# Minibinder mutants against a bacterial dinitrogenase iron-molybdenum cofactor biosynthesis domain-containing protein

Target sequence: MRIAISSENSQVADHFGRCSQYTIVDIEGSEVKEKKVVDNPGHAPGAIPGFLKEQGCDIIIAGGMGRRAQGYFQQFGIDYIIGVHGNIEEVISNYLSDTLEAGESSCDHGQGHGDGMHGDKHFR

Starting binder sequence: SNFLRELAEFAPGDPFRQNMLDDYEDYERRMAALGRGPEAYRRAMREMEEAMREVMAWMRRFRQQ

The predicted pose of the binder on its target:
């Protein structure tokens, strides 16, 4: 299994595509087998999902992601975990121990309609 | 350049096609709103179309496997 984490200054980025880098982690069972950092490749709609698919990523972890971007990830067969914050190493540890806290695990039942998800024109 | 025709090679009900079309139209509106002039607009549209073609190529390869 390979996971991608949207990364900024050793922290999970607040938006999946507004980040300088992706931390790519290879996991077998409960062990990290490899970890690498790759630069954010570009700005075209769907470029990030397509890029991460070519990297062999199964999952993207980020602070936030608009509905259109969620659609692109679905089309490329990549699962997403959003509402995640904090230090990258802690996020990796929490993922491996099945203790990772995620936002919107309850599917957008929040009170703010269209909150911030419509503000990102680069990756909708 | 026939970018929209290339995109239409995906089936009409394909969610990927619709997402790409929506994003292209959003980009077109944003670039027009900048008011920078016809040559800058055409260059921006060409660059976005090229980038989108790469995404379409990735999707085609993925779906053929």
């Amino acid at each position: 299994m390979r996971i991608a984490i949207s990364s900024e200054n050793s922290q999970v980025a607040d938006h999946f595509g507004r980040c300088s880098q992706y931390t790519i982690v290879d996991i077998e069972g409960s062990e990290v087998k490899e970890k690498k950092v790759v630069d954010n490749p570009g700005h075209a709609p769907g470029a990030i999902p397509g890029f991460l698919k070519e990297q062999g990523c199964d999952i993207i972890i980020a602070g936030g992601m608009g509905r259109r971007a969620q659609g692109y990830f679905q089309q490329f067969g990549i699962d997403y975990i959003i509402g995640v914050h904090g230090n990258i190493e802690e996020v990796i540890s929490n993922y491996l121990s099945d203790t990772l806290e995620a936002g919107e695990s309850s599917c957008d039942h929040g009170q703010g309609h269209g909150d911030g998800m419509h503000g990102d024109k680069h990756f909708r | 350049s026939n970018f929209l025709r290339e995109l239409a090679e995906f089936a009409p009900g394909d969610p990927f096609r619709q997402n790409m079309l929506d994003d292209y139209e959003d980009y077109e509106r944003r670039m027009a709103a900048l008011g920078r002039g016809p040559e800058a607009y055409r260059r921006a549209m060409r660059e976005m179309e090229e980038a989108m073609r790469e995404v379409m190529a990735w999707m085609r390869r993925f779906r053929q496997q």

Every structure and every effect on binding described here came from computation rather than experiment.

## The helix 2 and helix 3 faces

The first mutant changed F to V at position 62, in binder helix 3, where the ring had rested against target K53 and F76. It ranked far worse than the start. No reliable binding pose emerged, possibly because the short, branched valine could not reach those residues.

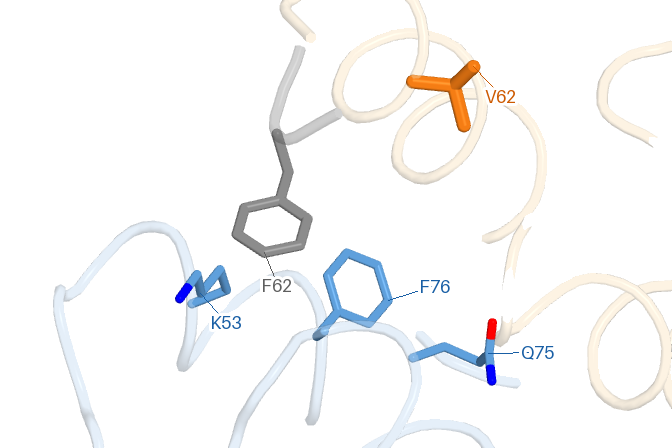
F to V at position 62, overlaid on the earlier pose near target K53, Q75 and F76, with the old side chain gray, the new one orange and target residues blue. Here and below, any dashes link polar atoms that lie close in one sampled model; the text follows the consensus of the predictions, so the two can differ.

Next, N to S at position 19 was paired with V to S at position 55. In helix 2, N19 had touched target R68 and Y72, with a backbone hydrogen bond to the latter; in helix 3, V55 had covered target G46, A47 and F76. The pair was predicted to impair binding severely, and the complex could not be modelled with confidence. Small, polar serines may have left too little packing, though neither was tested alone.

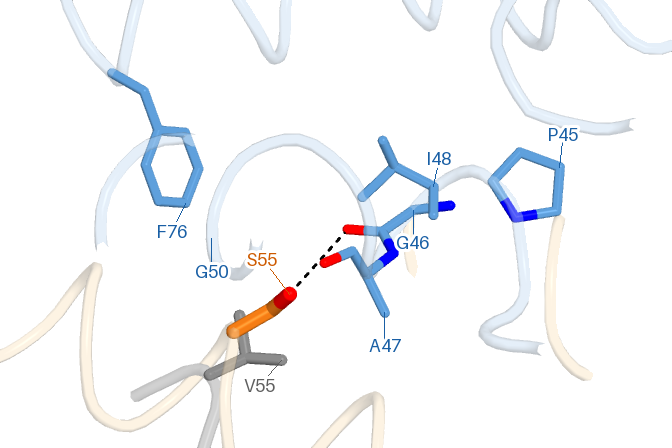
V to S at position 55, beside target P45, G46, A47 and F76.

D to E at position 23 lengthened a helix 2 side chain that lay against target P45, formed a salt bridge with R68 and hydrogen-bonded to Y72. This mutant ranked far lower than the start. Its placement was uncertain, but since the charge was unchanged, reach and geometry probably mattered here.

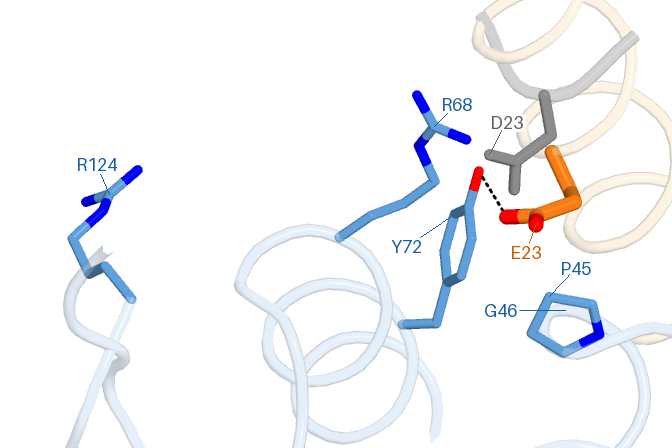
D to E at position 23, with target P45, R68 and Y72.

Late in helix 3, F to W at position 62 came with R to Q at position 63. F62 had met target K53 and F76, while R63 had hydrogen-bonded to target Q75. The result ranked much worse and had no dependable pose. The bulkier ring, the shorter polar side chain or both could have been responsible.

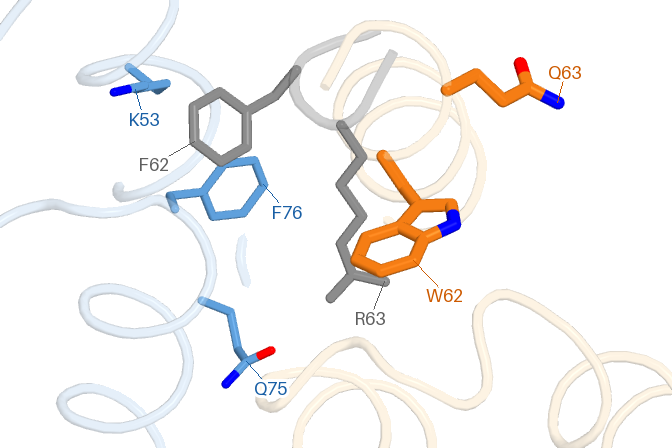
F to W at position 62 and R to Q at position 63, overlaid on the earlier pose by target K53, Q75 and F76.

D to H at position 23 put a ring in place of the carboxylate lying among target P45, R68 and Y72. Predicted binding was greatly impaired, and no convincing complex formed in the model. A mostly neutral histidine would be a poor replacement for an acid facing arginine.

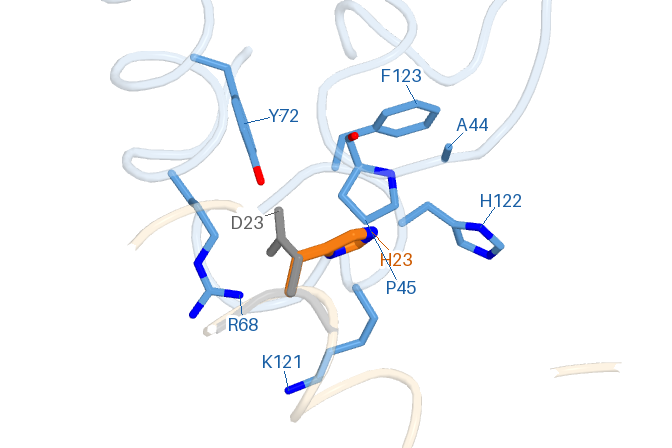
D to H at position 23, overlaid on the earlier pose near target P45, R68 and Y72.

## Around the target's P45 to A47 loop

D to A at position 22 was combined with V to T at position 55. D22 had only grazed target R68, whereas V55 had sat against target G46, A47 and F76. The mutant ranked better and became the running best, with both substitutions carried forward.

Binder A22 remained marginal. T55 still packed against target G46 and F76 and added hydrogen bonds to the backbone of P45 and A47. Threonine has nearly the shape of valine but carries a hydroxyl, which plausibly suited the exposed loop backbone, although this mutant alone could not assign the credit. Elsewhere, binder P15 lost contact with target Q75, and binder W58 lost its hydrogen bond to target E54.

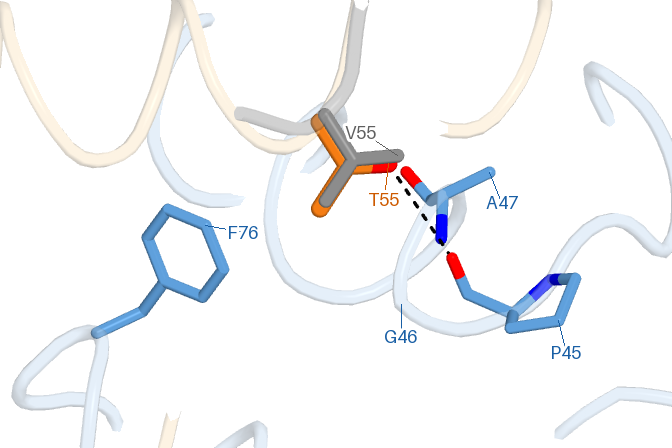
V to T at position 55, against target P45, G46, A47 and F76.

## The charged flanks at target R68 and E54

D to F at position 23 and R to A at position 61 replaced the binder's salt-bridge partners for target R68 and E54, respectively. Together they ranked far below the running best. With no trustworthy pose to inspect, the loss of charge pairing was a likely cause, but it could not be pinned on either position.

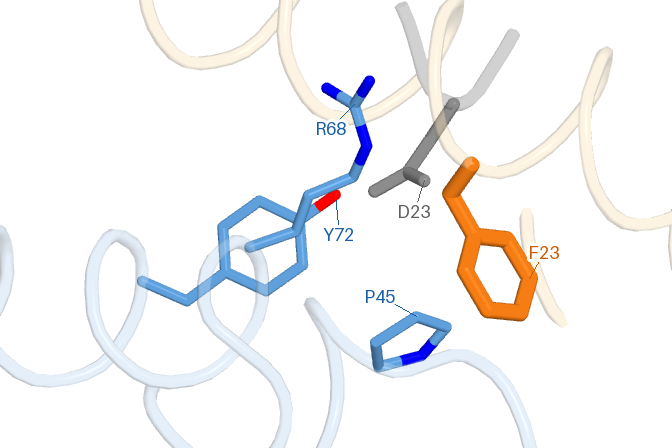
D to F at position 23, among target P45, R68 and Y72.

Another mutant carried W to I at position 58 and M to S at position 59. W58 had spread across target A47, G50, F51, E54 and F76, and M59 had touched target Q75 and F76. The substitutions were predicted to impair binding heavily. I58 no longer reached target A47 or F51, S59 kept only F76, and binder T55 lost its hydrogen bond to target P45. Shrinking these neighbours together probably left helix 3 poorly seated.

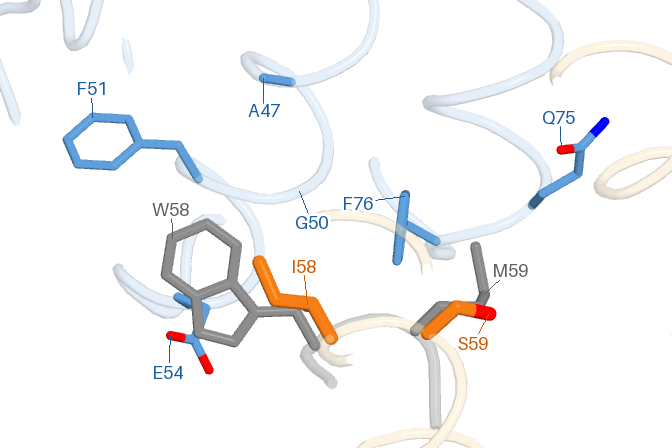
W to I at position 58 and M to S at position 59, facing target A47, G50, F51, E54, Q75 and F76.

D to Y at position 26 replaced another helix 2 acid that paired with target R68. It ranked lower than the running best. The tyrosine made no lasting contact with the target, so a salt bridge had apparently been given up for nothing in return.

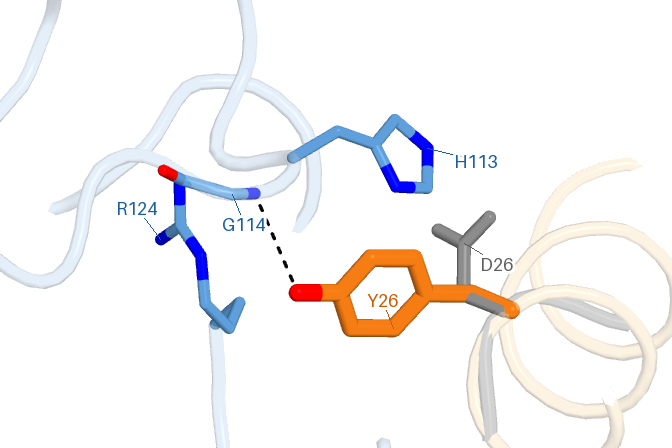
D to Y at position 26, with the old binder overlaid on the new pose and target H113, G114 and R124 drawn.

A to Q at position 22 extended a side chain that had scarcely reached target R68. The ranking was essentially unchanged, and alanine stayed. Glutamine did lie against R68, but extra contact at this edge seemed to be worth little.

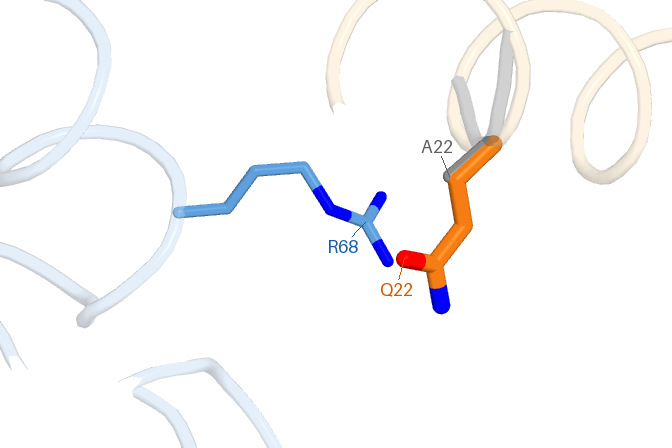
A to Q at position 22, next to target R68.

## The aromatic patch at target Y72 and F76

F to M at position 62 exchanged the ring beside target K53 and F76 for a flexible hydrophobic chain. This was predicted to impair binding. Methionine touched the same residues, so the contacts did not explain the drop; a flat, rigid ring may simply have fitted more closely.

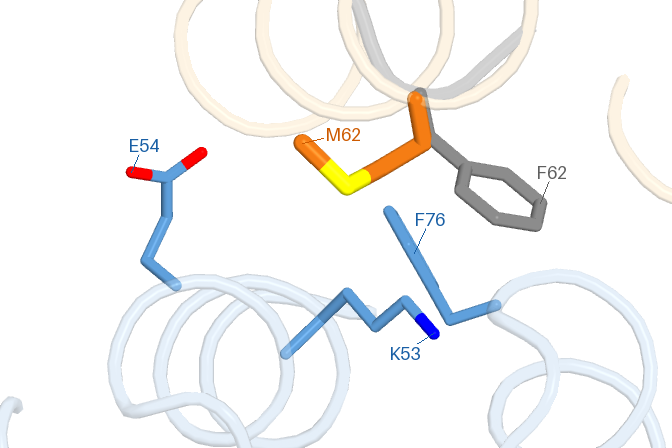
F to M at position 62, with the old binder overlaid on the new pose near target K53, E54 and F76.

F to H at position 16 was tried alongside F to L at position 62. In the running best, F16 of helix 2 lay against target Y72 and F76, and F62 against target K53 and F76. The mutant ranked far worse and could not be placed reliably. Hydrophobic cover around target F76 may have suffered from either change or both.

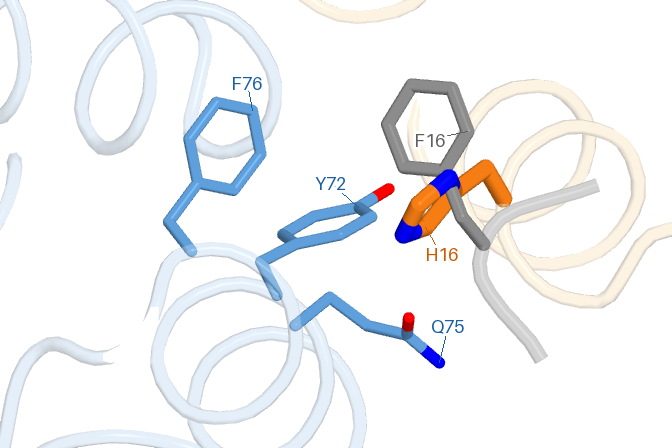
F to H at position 16, near target Y72, Q75 and F76.

Within helix 2, F to Q at position 16 accompanied N to V at position 19. Both original residues had touched target Y72, with F16 also reaching target F76 and N19 target R68. Predicted binding was sharply impaired, leaving no well-defined pose. A polar glutamine in place of a ring and a β-branched valine within a helix were both plausible liabilities.

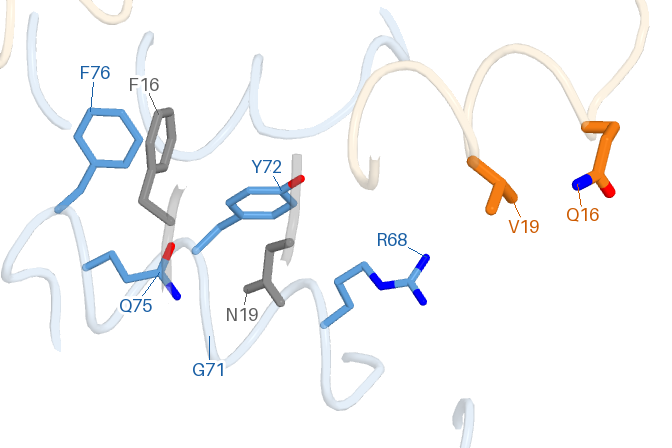
F to Q at position 16 and N to V at position 19, overlaid on the earlier pose by target R68, Y72 and F76.

On its own, F to L at position 16 swapped the ring contacting target Y72 and F76 for a smaller aliphatic group. It ranked much lower. L16 kept Y72 but missed F76, and the salt bridge from binder R61 to target E54 also disappeared. Hydrophobicity alone seemed insufficient without the size or flat face of phenylalanine.

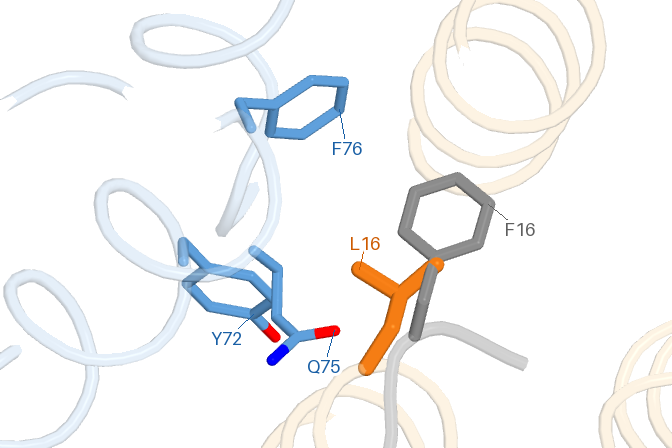
F to L at position 16, beside target Y72, Q75 and F76.

W to M at position 58 replaced the large ring system lying over target A47, G50, F51, E54 and F76. The substitution was predicted to improve binding and was carried forward in the new running best.

M58 retained those partners except F51, while binder M48 lost touch with target A44. The contacts therefore offered no direct explanation for the gain. Perhaps a long, unbranched chain settled over target G50 more easily than rigid tryptophan, while still reaching A47, which isoleucine had missed in the earlier double mutant.

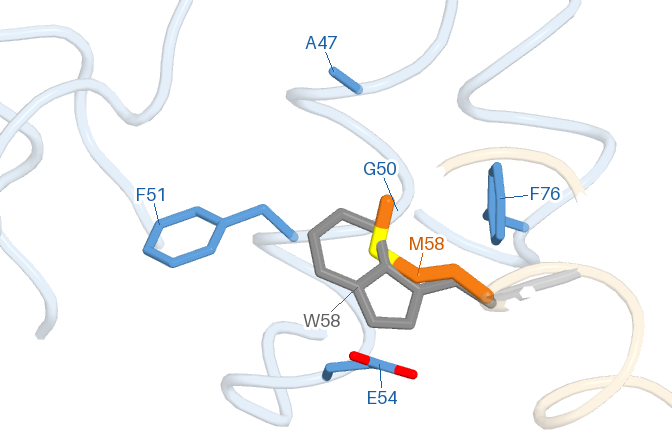
W to M at position 58, with the old binder overlaid on the new pose at target A47, G50, F51, E54 and F76.

## Helix 2 opposite target R68

E to D at position 6 was combined with D to E at position 23. E6, in helix 1, had no persistent target contact, while D23 engaged target P45, R68 and Y72. The mutant ranked worse than the running best. D6 stayed out of the interface; E23 kept the packing and the hydrogen bond to Y72 but lost the salt bridge to R68. Given the larger drop when this glutamate was tried alone in the starting design, a misplaced carboxylate was the likelier cause.

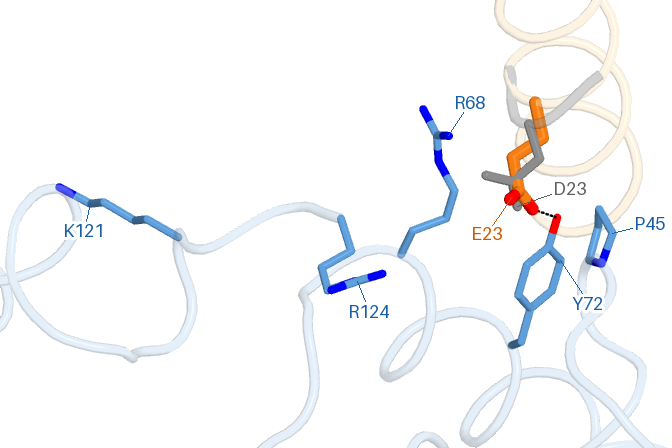
D to E at position 23, shown with target P45, R68 and Y72.

A to D at position 22 restored the starting residue where alanine had only brushed target R68. The two ranked about equally, so alanine was retained. Aspartate was just as peripheral, although binder F16 gained contact with target Q75 and binder N19 a hydrogen bond to the backbone of target R68. This neutral reversal suggested that T55 had supplied the benefit when positions 22 and 55 changed together.

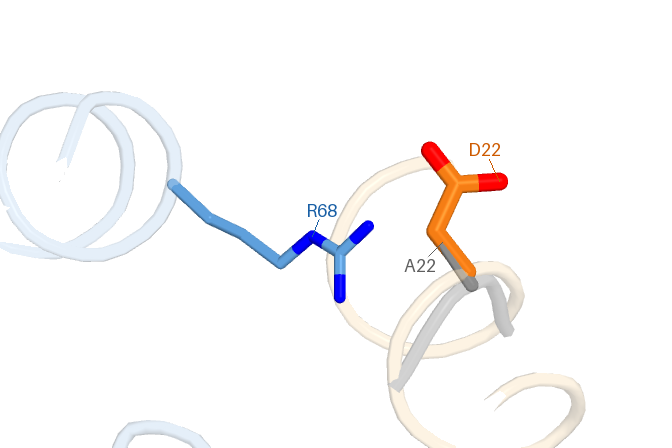
A to D at position 22, beside target R68.

## The whole interface

The best design overall carried D to A at position 22, V to T at position 55 and W to M at position 58. It ranked far higher than the start, and its interface was predicted with confidence.

Final binder sequence: SNFLRELAEFAPGDPFRQNMLADYEDYERRMAALGRGPEAYRRAMREMEEAMRETMAMMRRFRQQ

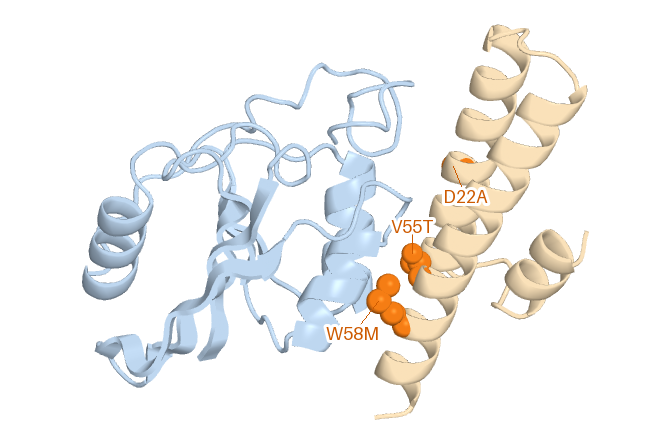
The final complex, with the target pale blue, the binder pale orange and side chains that differ from the start as orange spheres.

On binder helix 2, the predictions favored phenylalanine at position 16 against target Y72, and aspartates at positions 23 and 26 to pair with target R68, with D23 also hydrogen-bonding to Y72. Binder N19 and M20 supported this patch, though neither was tested alone. Position 22 accepted alanine, glutamine or aspartate.

On helix 3, they favored threonine at position 55 to hydrogen-bond with the target's loop backbone, flexible methionine at position 58, and phenylalanine at position 62 against target K53 and F76. Binder M48 and M52 covered target P45, M59 met target Q75 and F76, and R61 paired with target E54, but their separate contributions remained untested. The changes to avoid, by these predictions, were replacing the phenylalanine at position 16 or 62, lengthening or neutralizing D23, giving up the acid at position 26, and shrinking positions 58 and 59 together.